Designing a minibinder against an integron protein from Rhodobacterales

Target sequence: MKNLLISATVATLCCSALAAQTSVEQSKSIPIMLLPDTDHGTCSIGLQVNQGGAELRSGPGTQFPVIAILEAGHVVSGCNEQDGWDGVIDGQDETCSIGISVATPRPYIGPCDSGWIDQNSLTSIYG

Starting binder: MTLLEFFKKNKKNIIKNPKFREKVYEALKKGDSPEYLLEEFERAGYAVEYPNAYRLLKRIIREYEKEKKQ

Predicted starting complex, target first:
């Protein structure tokens, strides 16, 4: 008559639990990009956090988790932009492996904290 | 001098040149649209060749527009 529905039900619950785990399995991060520039090193824009502070996120959108809070007046190096977000590095120059030109666009893989800040939370300090 | 002419003369140091913002503001005050200024950089190839300066230009324009709205 009935195939042991209990066995099928347990397998279904396990799949549901595993699916829930995998849907949260990791906070994906979108790396910021270093861009080639003819006369300027990478991440050459200086940006200062506006009044109210800023959330540093792992990707360019509010769907990405906040990984740090930066206080008003904090200065970061701007590397690229996407969807109204600035890709930034919390640090400057060769200490962060930036400031030297790259031949092609490539993701930042360096020692300093990096991430994404809403462009409305930053003001340029150069220019 | 136009913004583009200023950029051509100063491009090697443009990011930290305090006159760059002044020239962008002058152009906007004279009536050049944000779109026109960006298109001039794109037409000249500077959006690809100088992406940091192009992003700075876009940011200065946005900051000007925010100041103008008060």
């Amino acid at each position: 008559m009935k195939n042991l529905l209990i066995s099928a039900t347990v397998a279904t619950l396990c799949c549901s639990a595993l699916a829930a785990q995998t849907s949260v399995e990791q906070s994906k991060s979108i790396p910021i990009m270093l861009l080639p520039d003819t006369d300027h090193g990478t991440c050459s824009i200086g940006l200062q956090v506006n009044q109210g502070g800023a959330e540093l996120r792992s990707g360019p959108g509010t769907q990405f988790p906040v990984i740090a809070i930066l206080e008003a007046g904090h200065v970061v190096s701007g590397c690229n932009e996407q969807d109204g977000w600035d890709g930034v590095i919390d640090g400057q120059d060769e200490t962060c492996s930036i400031g030297i030109s790259v031949a092609t666009p490539r993701p930042y893989i360096g020692p300093c904290d990096s991430g994404w800040i809403d462009q409305n939370s930053l003001t340029s300090i150069y220019g | 001098m136009t913004l583009l002419e200023f950029f051509k003369k100063n491009k090697k140091n443009i990011i930290k040149n305090p006159k760059f913002r002044e020239k962008v503001y002058e152009a906007l005050k004279k009536g050049d649209s944000p779109e026109y200024l960006l298109e001039e950089f794109e037409r000249a190839g500077y959006a690809v060749e100088y992406p940091n300066a192009y992003r700075l230009l876009k940011r200065i324009i946005r900051e000007y527009e925010k100041e103008k709205k008060q």

Every structure and outcome here came from a computer prediction, not from a laboratory measurement.

1. Put simply, Lys11 to Arg, Asn17 to Glu and Arg55 to Asn left predicted binding about as before. In the binder's fourth helix, Arg55 had lain against the target's Ile45, Cys79, Asn80 and Glu81, whereas the shorter Asn reached only Glu81. Binder Leu56 picked up Ile45, perhaps compensating. Both loop substitutions kept their contacts, and the starting sequence remained the working design.

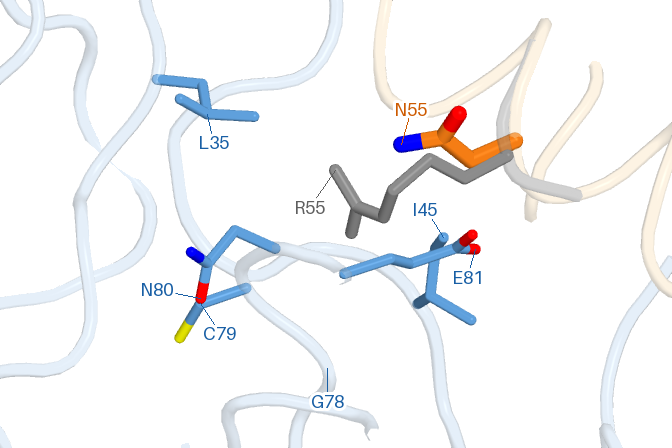
Arg55 to Asn near target Ile45, Cys79, Asn80 and Glu81, with the old side chain gray, the new one orange and target residues blue. Each close-up shows one of several predicted models, with close polar atoms joined by dashes; the discussion ignores those that don't recur across predictions.

2. As for Tyr50 to Ser with Ala53 to Ser, this candidate was predicted to bind far more tightly and became the working design. In the loop before the fourth helix, Ser50 kept the hydrogen bond to target Asp39 but no longer leaned on Thr38. Binder Ser53 only grazed target His40. A smaller side chain may have suited this polar target loop, though neither substitution was tested alone.

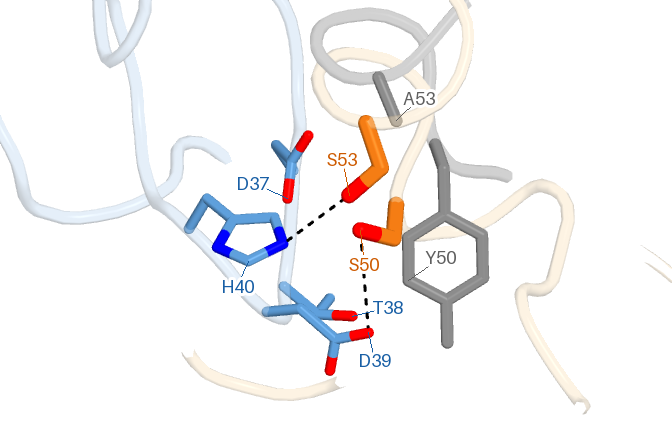
Tyr50 to Ser and Ala53 to Ser beside target Asp37 through His40.

3. The Ile14 to Thr candidate, set against the working design, was a far weaker binder in the prediction and was dropped. Either residue merely brushed target His40, so the contacts did not explain the loss. Possibly the more hydrophobic Ile supported the binder's own loop.

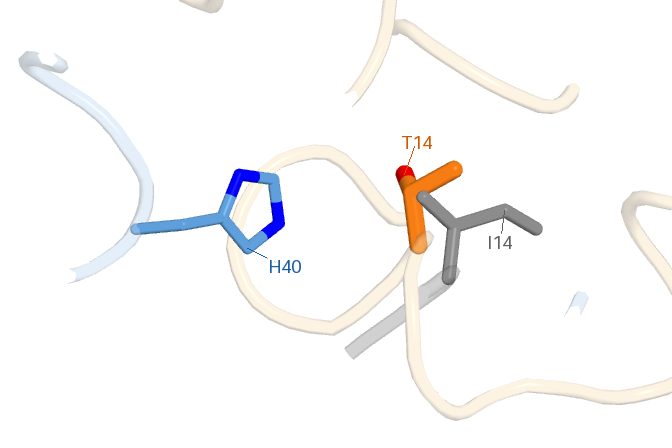
Ile14 to Thr beside target His40.

4. With Arg59 to Glu, computed binding fell short of the working design's, so Arg stayed. From the fourth helix, it had touched target Leu47 and formed salt bridges with Glu81 and Asp86. Glu put a negative charge beside those same acids, making repulsion a likely cause.

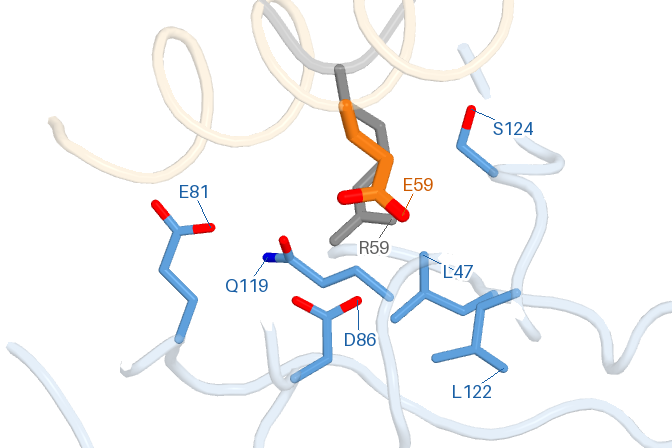
Arg59 to Glu near target Leu47, Glu81 and Asp86.

5. In short, Lys12 to Ser, Ser50 to His and Glu63 to Leu were predicted to make the binder stick far less tightly, and were discarded. Binder Lys12 had made little contact, but Ser50 had hydrogen-bonded to target Asp39, and Glu63 to target Ser124, which a Leu side chain could not do. The candidate could not be placed reliably on the target, so its contacts and the cause remained uncertain.

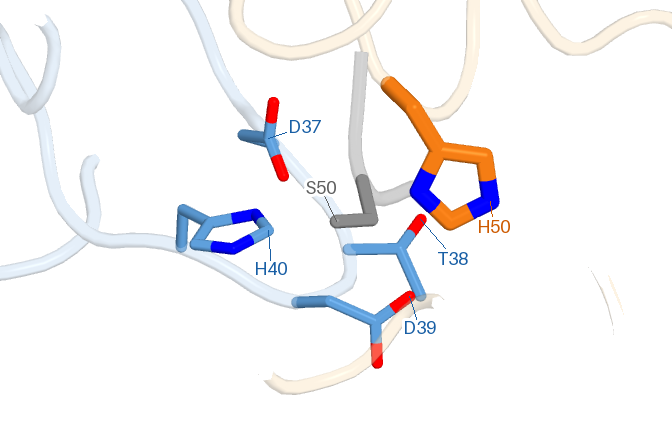
Ser50 to His beside target Asp37 through His40.

6. Turning to Arg59 to His, the candidate was predicted to bind more tightly and became the working design. His stayed against target Leu47 and replaced the salt bridges with a hydrogen bond to target Asp86. Taken with the Glu result, this suggested that the acidic patch accepted a compact hydrogen-bond donor without needing a full positive charge.

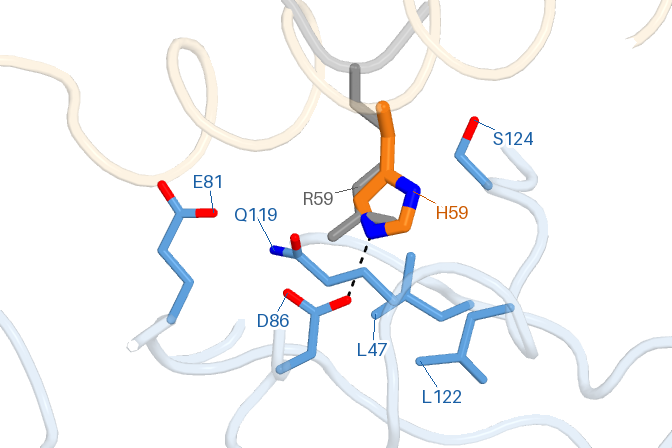
Arg59 to His near target Leu47, Glu81 and Asp86.

7. The candidate with Phe7 to Tyr, Arg55 to Met and Lys66 to Arg was a stronger predicted binder than the working design, and all three were carried forward. Met55 gave up hydrogen bonds to the target backbone but still covered Ile45 and Cys79 through Glu81, a plausible job for a flexible, nonpolar chain. Farther along the helix, Arg66 hydrogen-bonded to target Thr123 and the Leu122 backbone, where Lys had reached the Asn120 backbone. Tyr7, in the first helix, just grazed target Asp39. No single substitution could be credited.

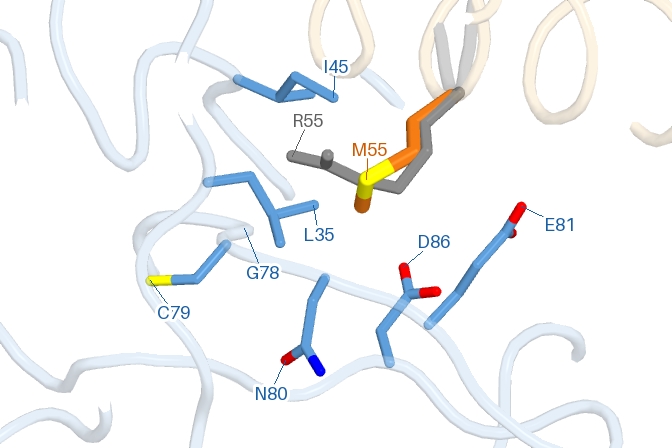
Arg55 to Met near target Ile45 and Gly78 through Glu81.

8. The Asn52 to Trp candidate's modelled binding greatly underperformed the working design's, and Asn was retained. Near the start of the fourth helix, Asn had hydrogen-bonded to target Asp37 and the backbones of Gly41 and Ser44. Trp spread over a wider surface, including target Leu35, Ile45 and Cys79, but kept only its backbone bond to Asp37. Bulk apparently could not replace a well-fitted polar network.

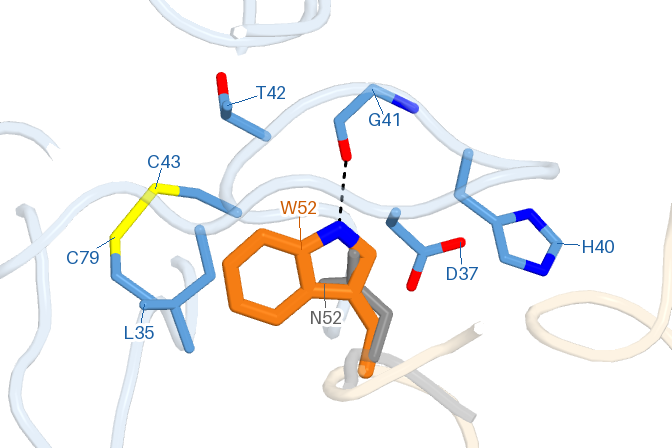
Asn52 to Trp among target Leu35, Asp37, Gly41 and Cys79.

9. Put simply, Glu49 to Ala was expected to leave the binder sticking much as before, and it was not adopted. This loop residue lost its packing against target Thr38 and its like-charge approach to Asp39. Its backbone hydrogen bonds to Thr38 survived, and were probably what mattered.

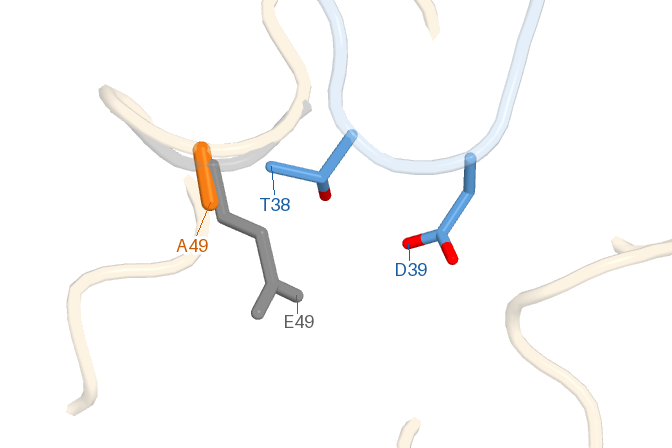
Glu49 to Ala beside target Thr38 and Asp39.

10. As for Glu49 to Lys, the candidate was predicted to bind much like the working design, which stayed in place. Reversing the charge produced no salt bridge with target Asp39, while the backbone again held target Thr38.

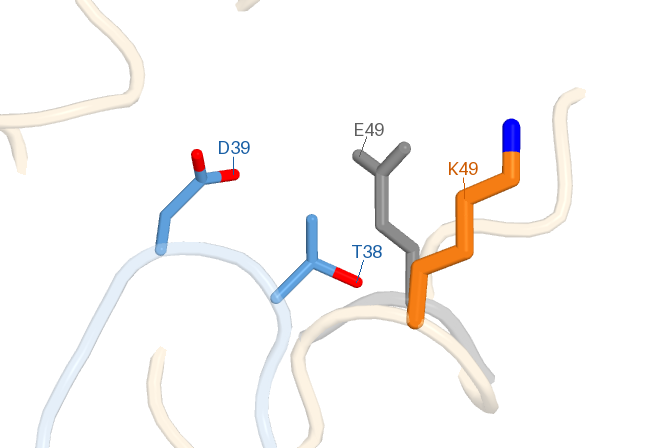
Glu49 to Lys beside target Thr38 and Asp39.

11. The candidate with Asn17 to Leu and Arg21 to Lys, set against the working design, was a roughly equivalent predicted binder and was not kept. In the second helix, Arg21 had hydrogen-bonded to target Ser124 and Gly127, whereas Lys found no lasting partner. Binder loop position 17 stayed peripheral. Those bonds to the target's tail therefore seemed dispensable, at least in this pairing.

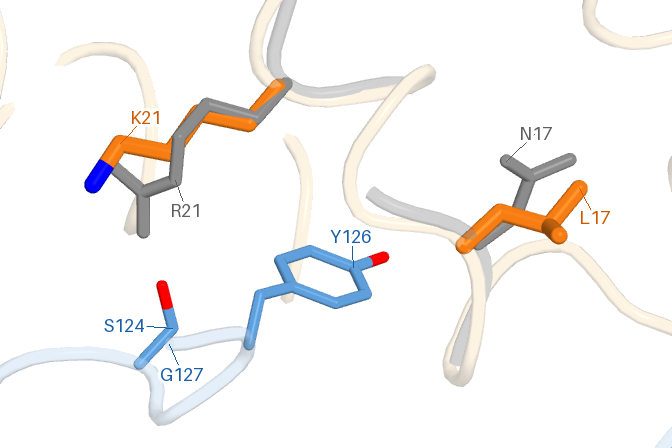
Arg21 to Lys and Asn17 to Leu near target Ser124, Tyr126 and Gly127.

12. With Ile15 to Leu and Pro51 to Leu, computed binding trailed the working design's, and both were dropped. Binder loop residue 15 still rested on target His40 and Ser44. Pro51 had nestled against target Leu35 and Asp37; Leu kept Leu35, reached Asn80 and met Asp37 through a backbone hydrogen bond. Losing proline's rigidity at the start of the helix may have hurt, but the two effects were not separated.

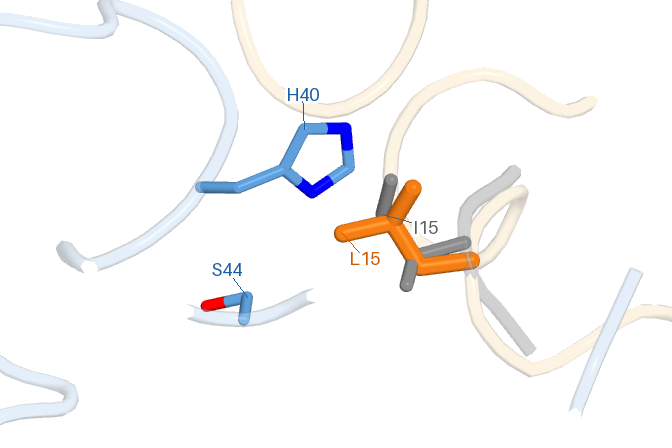
Ile15 to Leu beside target His40 and Ser44.

13. In short, Lys11 to Arg and Glu49 to Gln left the predicted grip about the same, and the working design stood. Arg11 preserved the salt bridge to target Asp39 and the backbone bond to His40, adding some packing on Asp39. Gln49 removed a negative charge and kept the backbone bonds to target Thr38.

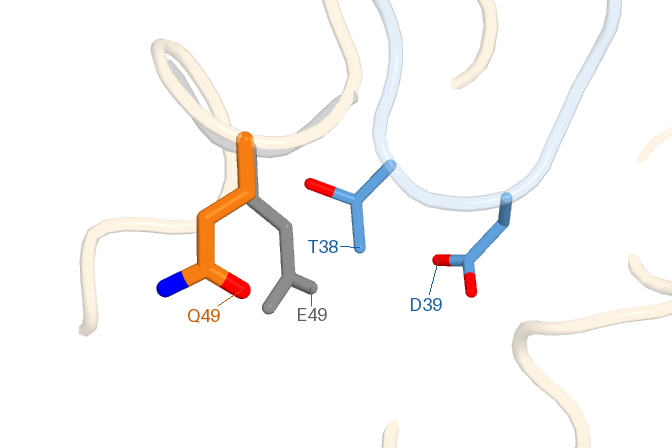
Glu49 to Gln beside target Thr38 and Asp39.

14. Regarding Lys12 to Arg with Glu49 to Asp, modelled binding resembled that of the working design, and neither was taken up. Both conserved charge. Arg12, like Lys, only skimmed target Asp39 and His40, and Asp49 maintained the backbone bonds to target Thr38.

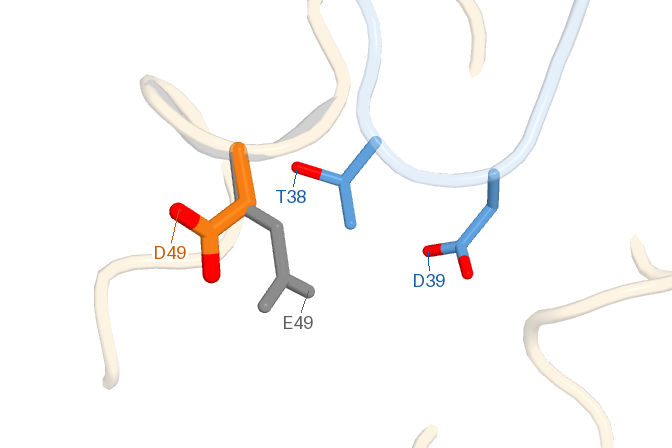
Glu49 to Asp beside target Thr38 and Asp39.

15. The candidate with Glu49 to Asp, Ser50 to Gln and Met55 to Phe was a weaker predicted binder than the working design and was set aside. Ser50 had by now been hydrogen-bonding to target Asp37, whereas Gln bonded to Thr38. Phe55 lost target Cys79 and reached Gly78 and Asp86. Since Asp49 had been tolerated earlier, the larger residues at 50 and 55 were the likelier causes, singly or together.

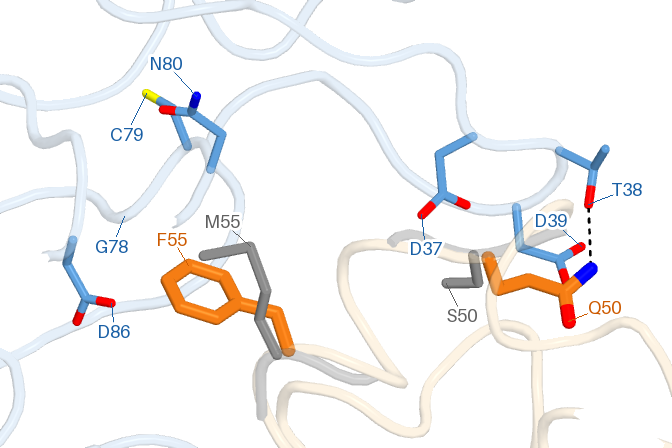
Met55 to Phe and Ser50 to Gln near target Asp37, Thr38, Cys79 and Asp86.

16. With Ile15 to Tyr, Pro51 to Trp and Glu63 to Tyr, predicted binding fell far below the working design's, and the candidate was rejected. Tyr15 added contacts with target Tyr126 and Gly127, and Trp51 reached target Cys79 through Glu81. Tyr63, however, lost the hydrogen bonds to target Ser124. That loss, or the removal of proline, may have outweighed the added aromatic contact.

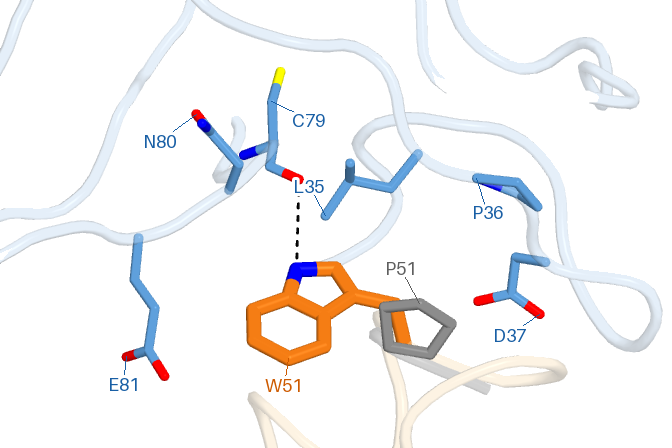
Pro51 to Trp near target Leu35, Asp37 and Cys79 through Glu81.

The best design overall was candidate 7, predicted to bind far better than the start. It carried Phe7 to Tyr, Tyr50 to Ser, Ala53 to Ser, Arg55 to Met, Arg59 to His and Lys66 to Arg.

Final binder: MTLLEFYKKNKKNIIKNPKFREKVYEALKKGDSPEYLLEEFERAGYAVESPNSYMLLKHIIREYEREKKQ

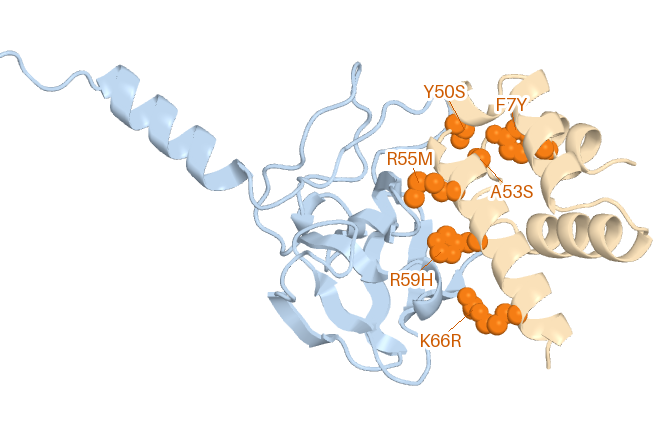
The final complex, with the target pale blue, the binder pale orange and side chains that differ from the start as orange spheres.

What, then, did this target want? The predictions favored an interface carried by the binder's fourth helix and the loop before it. Against target Asp37 through Ser44, they favored small polar residues: Asn52, and Ser50 and Ser53 as a pair, with Pro51 resting on target Leu35. Against the target's strands, they favored His59 beside Asp86 and, as part of a joint change, flexible Met55 over Ile45 and Arg66 bonding to Thr123. Binder Glu63 supplied hydrogen bonds to target Ser124, while position 49 worked through its backbone and tolerated every side chain tried.

The predictions argued against Thr at binder position 14, a bulky ring at 52 and an acid at 59. Less conclusively, because the substitutions came in groups, they also discouraged enlarging Ser50 or replacing Ile15, Pro51 or Glu63. Overall, they favored well-placed hydrogen bonds and modest side chains over added bulk.